Researcher: A leucine stands out from a helix of the target, a DUF1653 domain-containing protein, with an antibody Fv arranged around it.

The target: MTEIKPGKYKHFKGAVYEVLGIAKHSETLDELVLYQHDGQYWVRPVAMFLETIERSGRIMPRFEFIGE

The starting Fv: VH: EVQLVESGPALVKPTQTLTLTCSFSGFSLSTSTITVSWIRQPPGKALEWLALILSNPAVLYITYSSSLKTRLTISKDTSKSQVVLTMTNMDPVDTATYYCARLLAISPGSYLAFSLWGRGTLVTVSS VL: QPVLTQPPSASGTPGQRVTISCSGSSSNIGSNGVSWYQQVPGTAPKLLIYGNSKRASGVPDRFSGSKSATSASLAISGLQSEDEADYYCAARESRNPLNAVFGGGTKLTVL

Modeller: Every structure and binding effect here is a prediction and may be mistaken. That leucine is Leu50. H: and L: mark the antibody's heavy and light chains, each numbered sequentially; unprefixed residues are the target's. The baseline is the best design so far.

Researcher: The first trial changes H:Tyr61 to Arg and L:Leu98 to Ile. The tyrosine rests on Thr2, Val46 and Leu50, the leucine on Ala47.

Modeller: The modelled interface deteriorates sharply, with no reliable pose. Arginine probably suits that largely nonpolar patch less than an aromatic ring does, though either edit could be responsible.

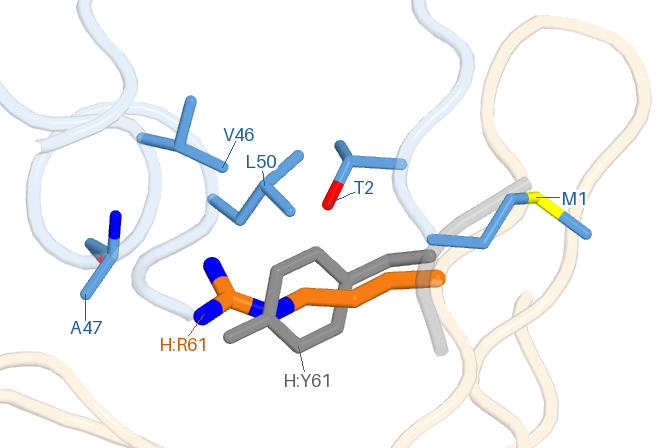
H:Tyr61 to Arg near Thr2, Val46 and Leu50, with the old side chain gray, the new orange and target residues blue. Each close-up shows one of several predicted models, with close polar atoms joined by dashes; the text goes by what most predictions agree on, which may be fewer bonds.

Researcher: What about H:Leu60 to His, H:Pro108 to Gln, L:Lys54 to Arg and L:Arg95 to Ile? The originals respectively pair backbones with Glu3, touch Glu51, salt-bridge Glu54 and graze Ala47.

Modeller: That ranks worse. Histidine keeps the backbone bond but loses leucine's packing against Glu3, and the salt bridge disappears. Those losses may outweigh a new backbone hydrogen bond to Glu51.

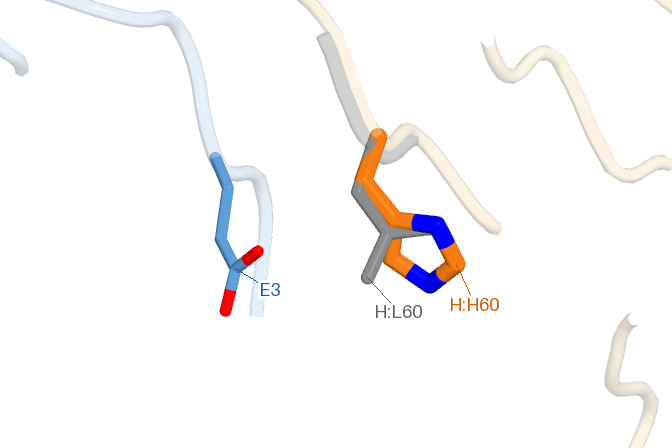
H:Leu60 to His beside Glu3.

Researcher: Next come H:Leu60 to Asn, H:Tyr61 to Ile, H:Leu104 to Arg and H:Ser107 to Pro. H:Leu104 lies against Ile59, while H:Ser107 brushes Glu51 and Thr52.

Modeller: This is a far poorer predicted binder, with no dependable placement. Losing the ring and two leucines plausibly removes too much hydrophobic contact.

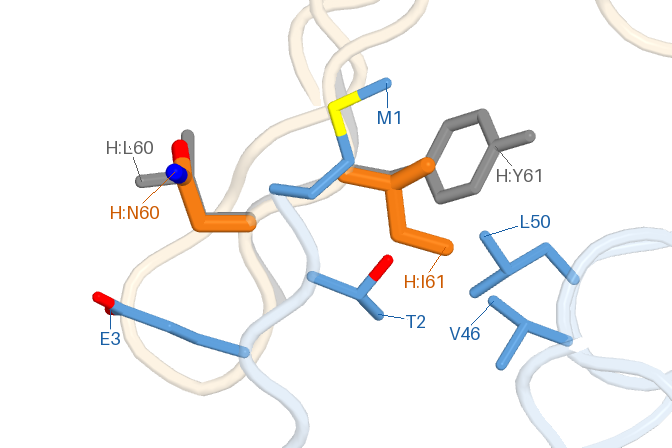
H:Tyr61 to Ile and H:Leu60 to Asn, overlaid on the baseline pose near Glu3, Val46 and Leu50.

Researcher: And H:Ala58 to Lys, H:Tyr61 to Gln and H:Pro108 to Lys? The alanine touches Phe65 and pairs backbones with Lys5.

Modeller: Predicted affinity is much lower, and the pose is uncertain. Lysine near Lys5 could be repelled, and the tyrosine ring is again missing.

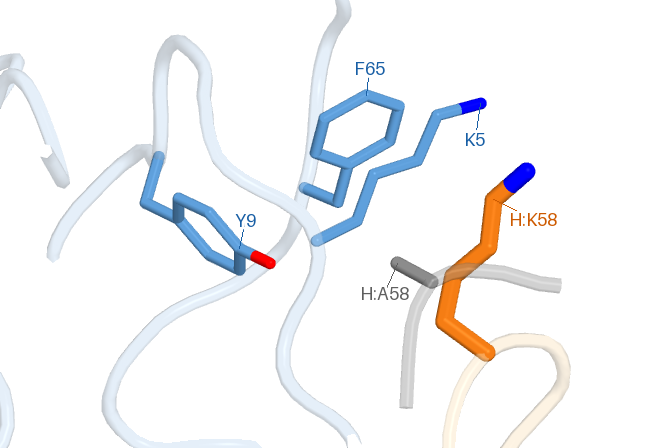
H:Ala58 to Lys near Lys5, Tyr9 and Phe65.

Researcher: Take H:Val59 to Phe, L:Ile29 to Leu, L:Gly30 to Glu and L:Arg95 to Pro. Valine nestles against Ile4 and Leu50; L:Ile29 and L:Gly30 make no lasting contact.

Modeller: The combination is predicted to diminish binding. Phenylalanine reaches the same partners, and proline drops the faint Ala47 contact. The ring may be too bulky, but the contacts leave the cause open.

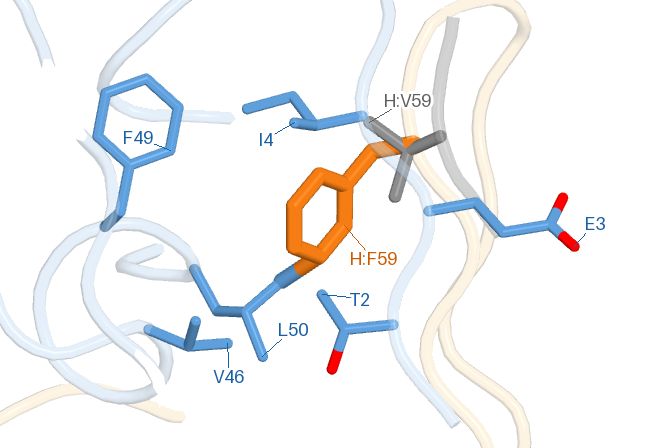
H:Val59 to Phe near Ile4 and Leu50.

Researcher: How about H:Val59 to Tyr, H:Leu60 to Lys and H:Pro108 to Asp, at the Ile4, Glu3 and Glu51 contacts?

Modeller: It ranks far worse, without a trustworthy pose. Tyrosine might crowd valine's niche, and aspartate could repel Glu51.

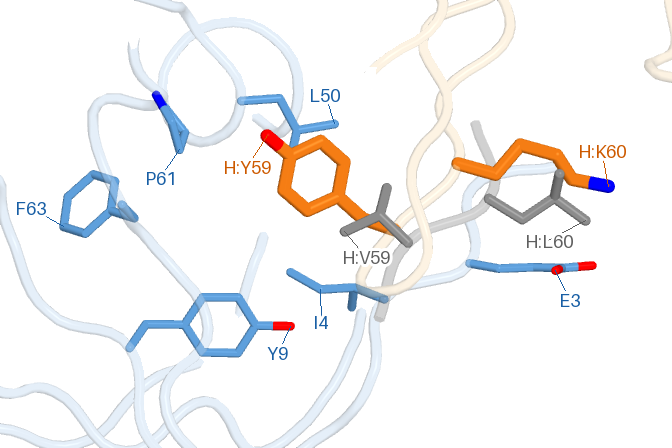
H:Val59 to Tyr and H:Leu60 to Lys near Glu3, Ile4 and Leu50.

Researcher: Now H:Thr35 to Arg and L:Pro97 to Thr. Neither original steadily touches the target.

Modeller: The modelled interface improves, and both edits enter the baseline. Arginine just reaches Thr52, and threonine brushes Ala47, contacts too light to explain much. In this model L:Arg95 also lies against Met48 and salt-bridges Glu51, so the benefit may be indirect.

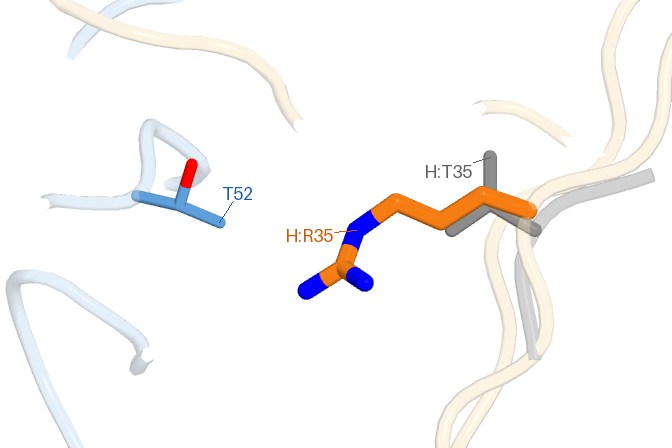
H:Thr35 to Arg beside Thr52.

Researcher: Then H:Ser107 to Asp, H:Tyr111 to Asn and L:Thr97 to Tyr? The originals lightly touch Glu51 through Ile53, Glu54 and Ala47, respectively.

Modeller: Predicted affinity is about the same, so the baseline stays. Aspartate settles against Thr52 and the new tyrosine hydrogen-bonds to Asp30, while asparagine loses Glu54. Gains and losses may cancel.

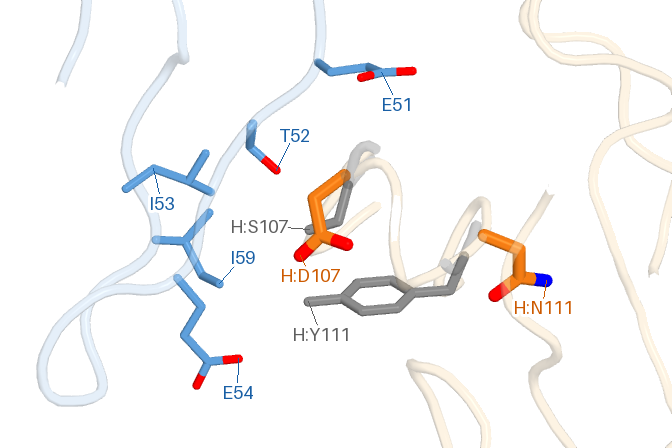
H:Ser107 to Asp and H:Tyr111 to Asn near Glu51, Thr52 and Glu54.

Researcher: Consider H:Thr33 to Asp, H:Arg35 to Val, H:Pro108 to Glu and L:Thr97 to Pro. H:Thr33 has no steady partner; the others meet Thr52, Glu51 and Ala47.

Modeller: The design ranks far worse and finds no convincing pose. It removes both recent additions and adds negative charge facing an acidic stretch, either of which might hurt.

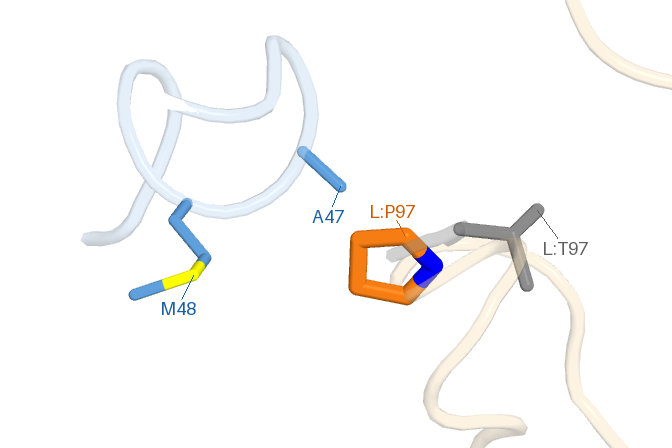
L:Thr97 to Pro, overlaid on the baseline pose near Ala47 and Met48.

Researcher: What of H:Leu60 to Tyr, H:Ser107 to Glu, L:Asn96 to Gln and L:Leu98 to Arg? The leucines now cover Met1 and Glu3, and Ala47 and Leu50, respectively. Serine skims Thr52; asparagine skims Asp30, Pro45 and Ala47.

Modeller: The modelled interface deteriorates greatly. Tyrosine loses Met1, and arginine loses Leu50. H:Leu54, H:Ile62 and H:Ala105 also release Leu50, Met1 and Ile59. Despite a backbone bond from glutamate to Thr52, the nonpolar core seems to loosen.

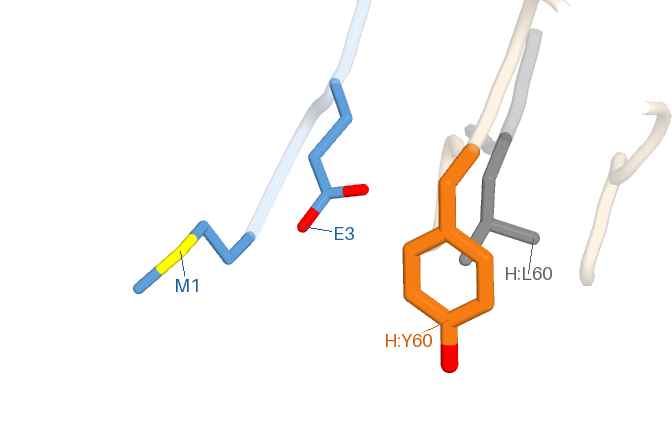
H:Leu60 to Tyr beside Met1 and Glu3.

Researcher: Next are H:Leu60 to Thr, H:Pro108 to Glu and L:Arg95 to Pro, where the originals contact Met1 and Glu3, Glu51, and Met48 and Glu51.

Modeller: Predicted affinity falls a long way. Glutamate gains Thr52, Ile53 and a salt bridge with Arg62. However, threonine stops packing against Glu3, the Glu51 bridge goes, and H:Leu54 leaves Leu50. The lost packing probably matters.

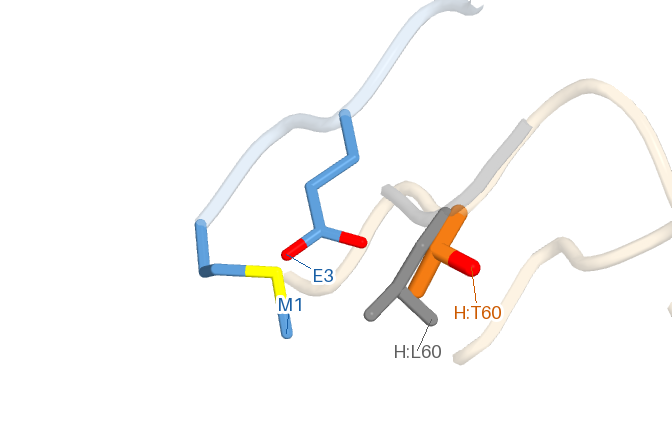
H:Leu60 to Thr beside Met1 and Glu3.

Researcher: And H:Val59 to Leu, H:Leu104 to Phe and H:Ser107 to Arg? These sit at Leu50, Ile59 and the stretch around Thr52.

Modeller: It is a much poorer predicted binder. Leucine adds Ile4, phenylalanine keeps Ile59, and arginine bridges to Glu54; only H:Ala105 loses its hold on Ile59. The contacts hardly explain the drop, though larger side chains may strain the fit.

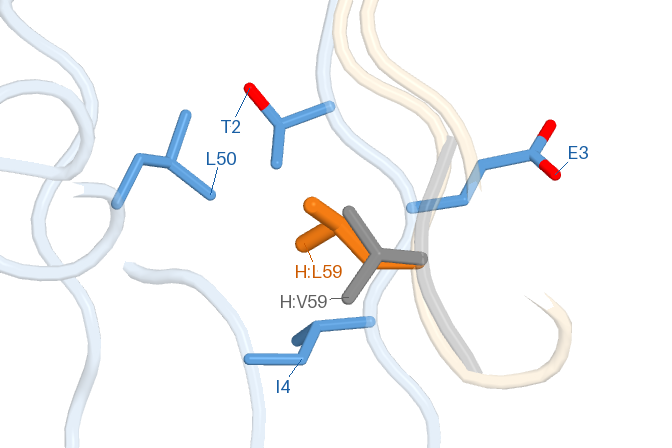
H:Val59 to Leu near Ile4 and Leu50.

Researcher: Now H:Val59 to Ile, H:Ala113 to Lys, L:Ser31 to Lys and L:Arg95 to Pro. Valine touches Leu50, arginine holds Met48 and Glu51, and the other two lack steady contacts.

Modeller: Together they are predicted to boost binding, and all are carried forward. Isoleucine keeps Leu50, perhaps fitting because it shares valine's branching near the backbone. H:Lys113 takes over the Glu54 salt bridge from L:Lys54, and L:Asn96 hydrogen-bonds to Asp30. Proline gives up the Glu51 bridge, so that pairing appears dispensable.

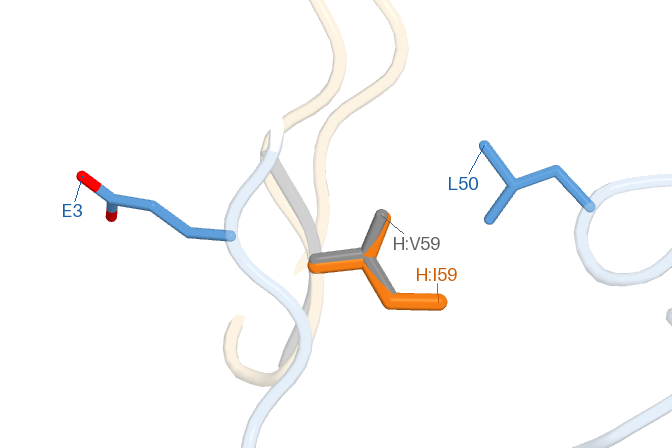
H:Val59 to Ile near Glu3 and Leu50.

Researcher: What about H:Leu103 to Val, H:Pro108 to Glu and L:Asn99 to Asp? None of the originals steadily touches the target in this baseline.

Modeller: This ranks better and becomes the baseline. H:Glu108 salt-bridges Arg55, and H:Ile59 gains Ile4; the other two edits make no lasting contact. The charge pair plausibly helps, but the same glutamate appeared in two much poorer designs, so its value likely depends on its surroundings.

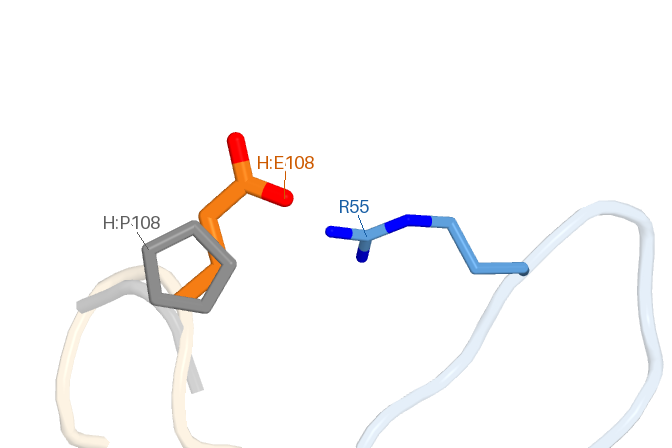
H:Pro108 to Glu beside Arg55.

Researcher: Take H:Ala58 to Asp, H:Glu108 to Arg, H:Ser110 to Trp and L:Pro95 to Asn. Alanine meets Lys5 and Phe65, glutamate pairs with Arg55, serine grazes Glu51, and proline grazes Ala47 and Met48.

Modeller: The modelled interface deteriorates severely. Aspartate keeps alanine's contacts, but arginine abandons Arg55 for Met48 and Glu51, close to the like-charged Arg44. H:Ser107 loses Glu51, and the backbone bond to Thr52 shifts from H:Ala105 to H:Ile106. The charge reversal may unsettle this loop.

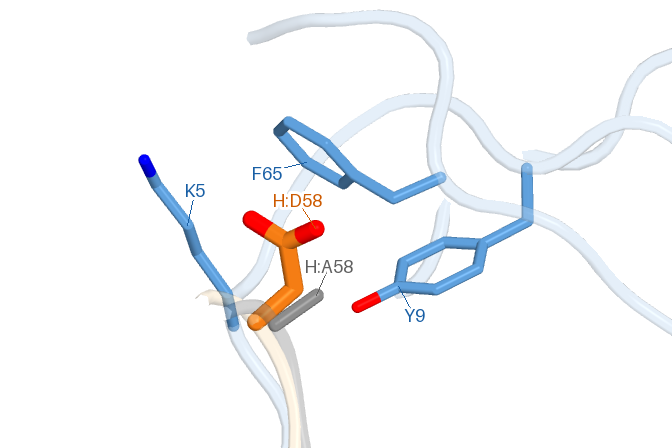
H:Ala58 to Asp near Lys5, Tyr9 and Phe65.

Researcher: Which design is best overall?

Modeller: The one completed by H:Val103, H:Glu108 and L:Asp99. It retains H:Arg35, H:Ile59, H:Lys113, L:Lys31, L:Pro95 and L:Thr97, and ranks far better than the start, with a confidently predicted interface.

Its sequence: VH: EVQLVESGPALVKPTQTLTLTCSFSGFSLSTSTIRVSWIRQPPGKALEWLALILSNPAILYITYSSSLKTRLTISKDTSKSQVVLTMTNMDPVDTATYYCARVLAISEGSYLKFSLWGRGTLVTVSS VL: QPVLTQPPSASGTPGQRVTISCSGSSSNIGKNGVSWYQQVPGTAPKLLIYGNSKRASGVPDRFSGSKSATSASLAISGLQSEDEADYYCAARESPNTLDAVFGGGTKLTVL

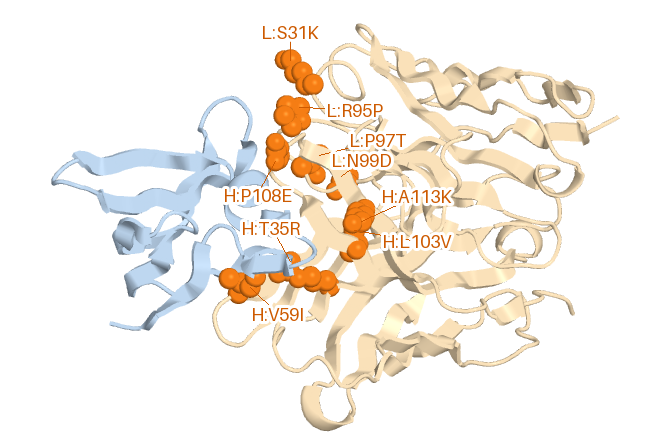
The final complex, target pale blue and binder pale orange, with side chains that differ from the start as orange spheres.

Researcher: What does this target want from a binder?

Modeller: The predictions favor a nonpolar cover over Leu50 and its neighbours: H:Leu54, a compact branched H:Ile59 and an aromatic H:Tyr61, with L:Leu98 on Ala47 and H:Leu104 on Ile59. A small H:Ala58, H:Leu60 and H:Ile62 pair backbones with the target's first few residues, while H:Ala105 and H:Ser107 do so with Thr52.

Around that core, they favor complementary polar groups: H:Glu108 for Arg55, H:Lys113 for Glu54, L:Arg92 and H:Ser107 for Glu51, H:Arg35 for Thr52, and L:Asn96 for Asp30.

They argue against replacing H:Tyr61 or H:Leu60, putting leucine or a ring at H:59, or charging H:58. Every trial combines edits, so these preferences remain inferences, and a new salt bridge does not by itself guarantee higher predicted affinity.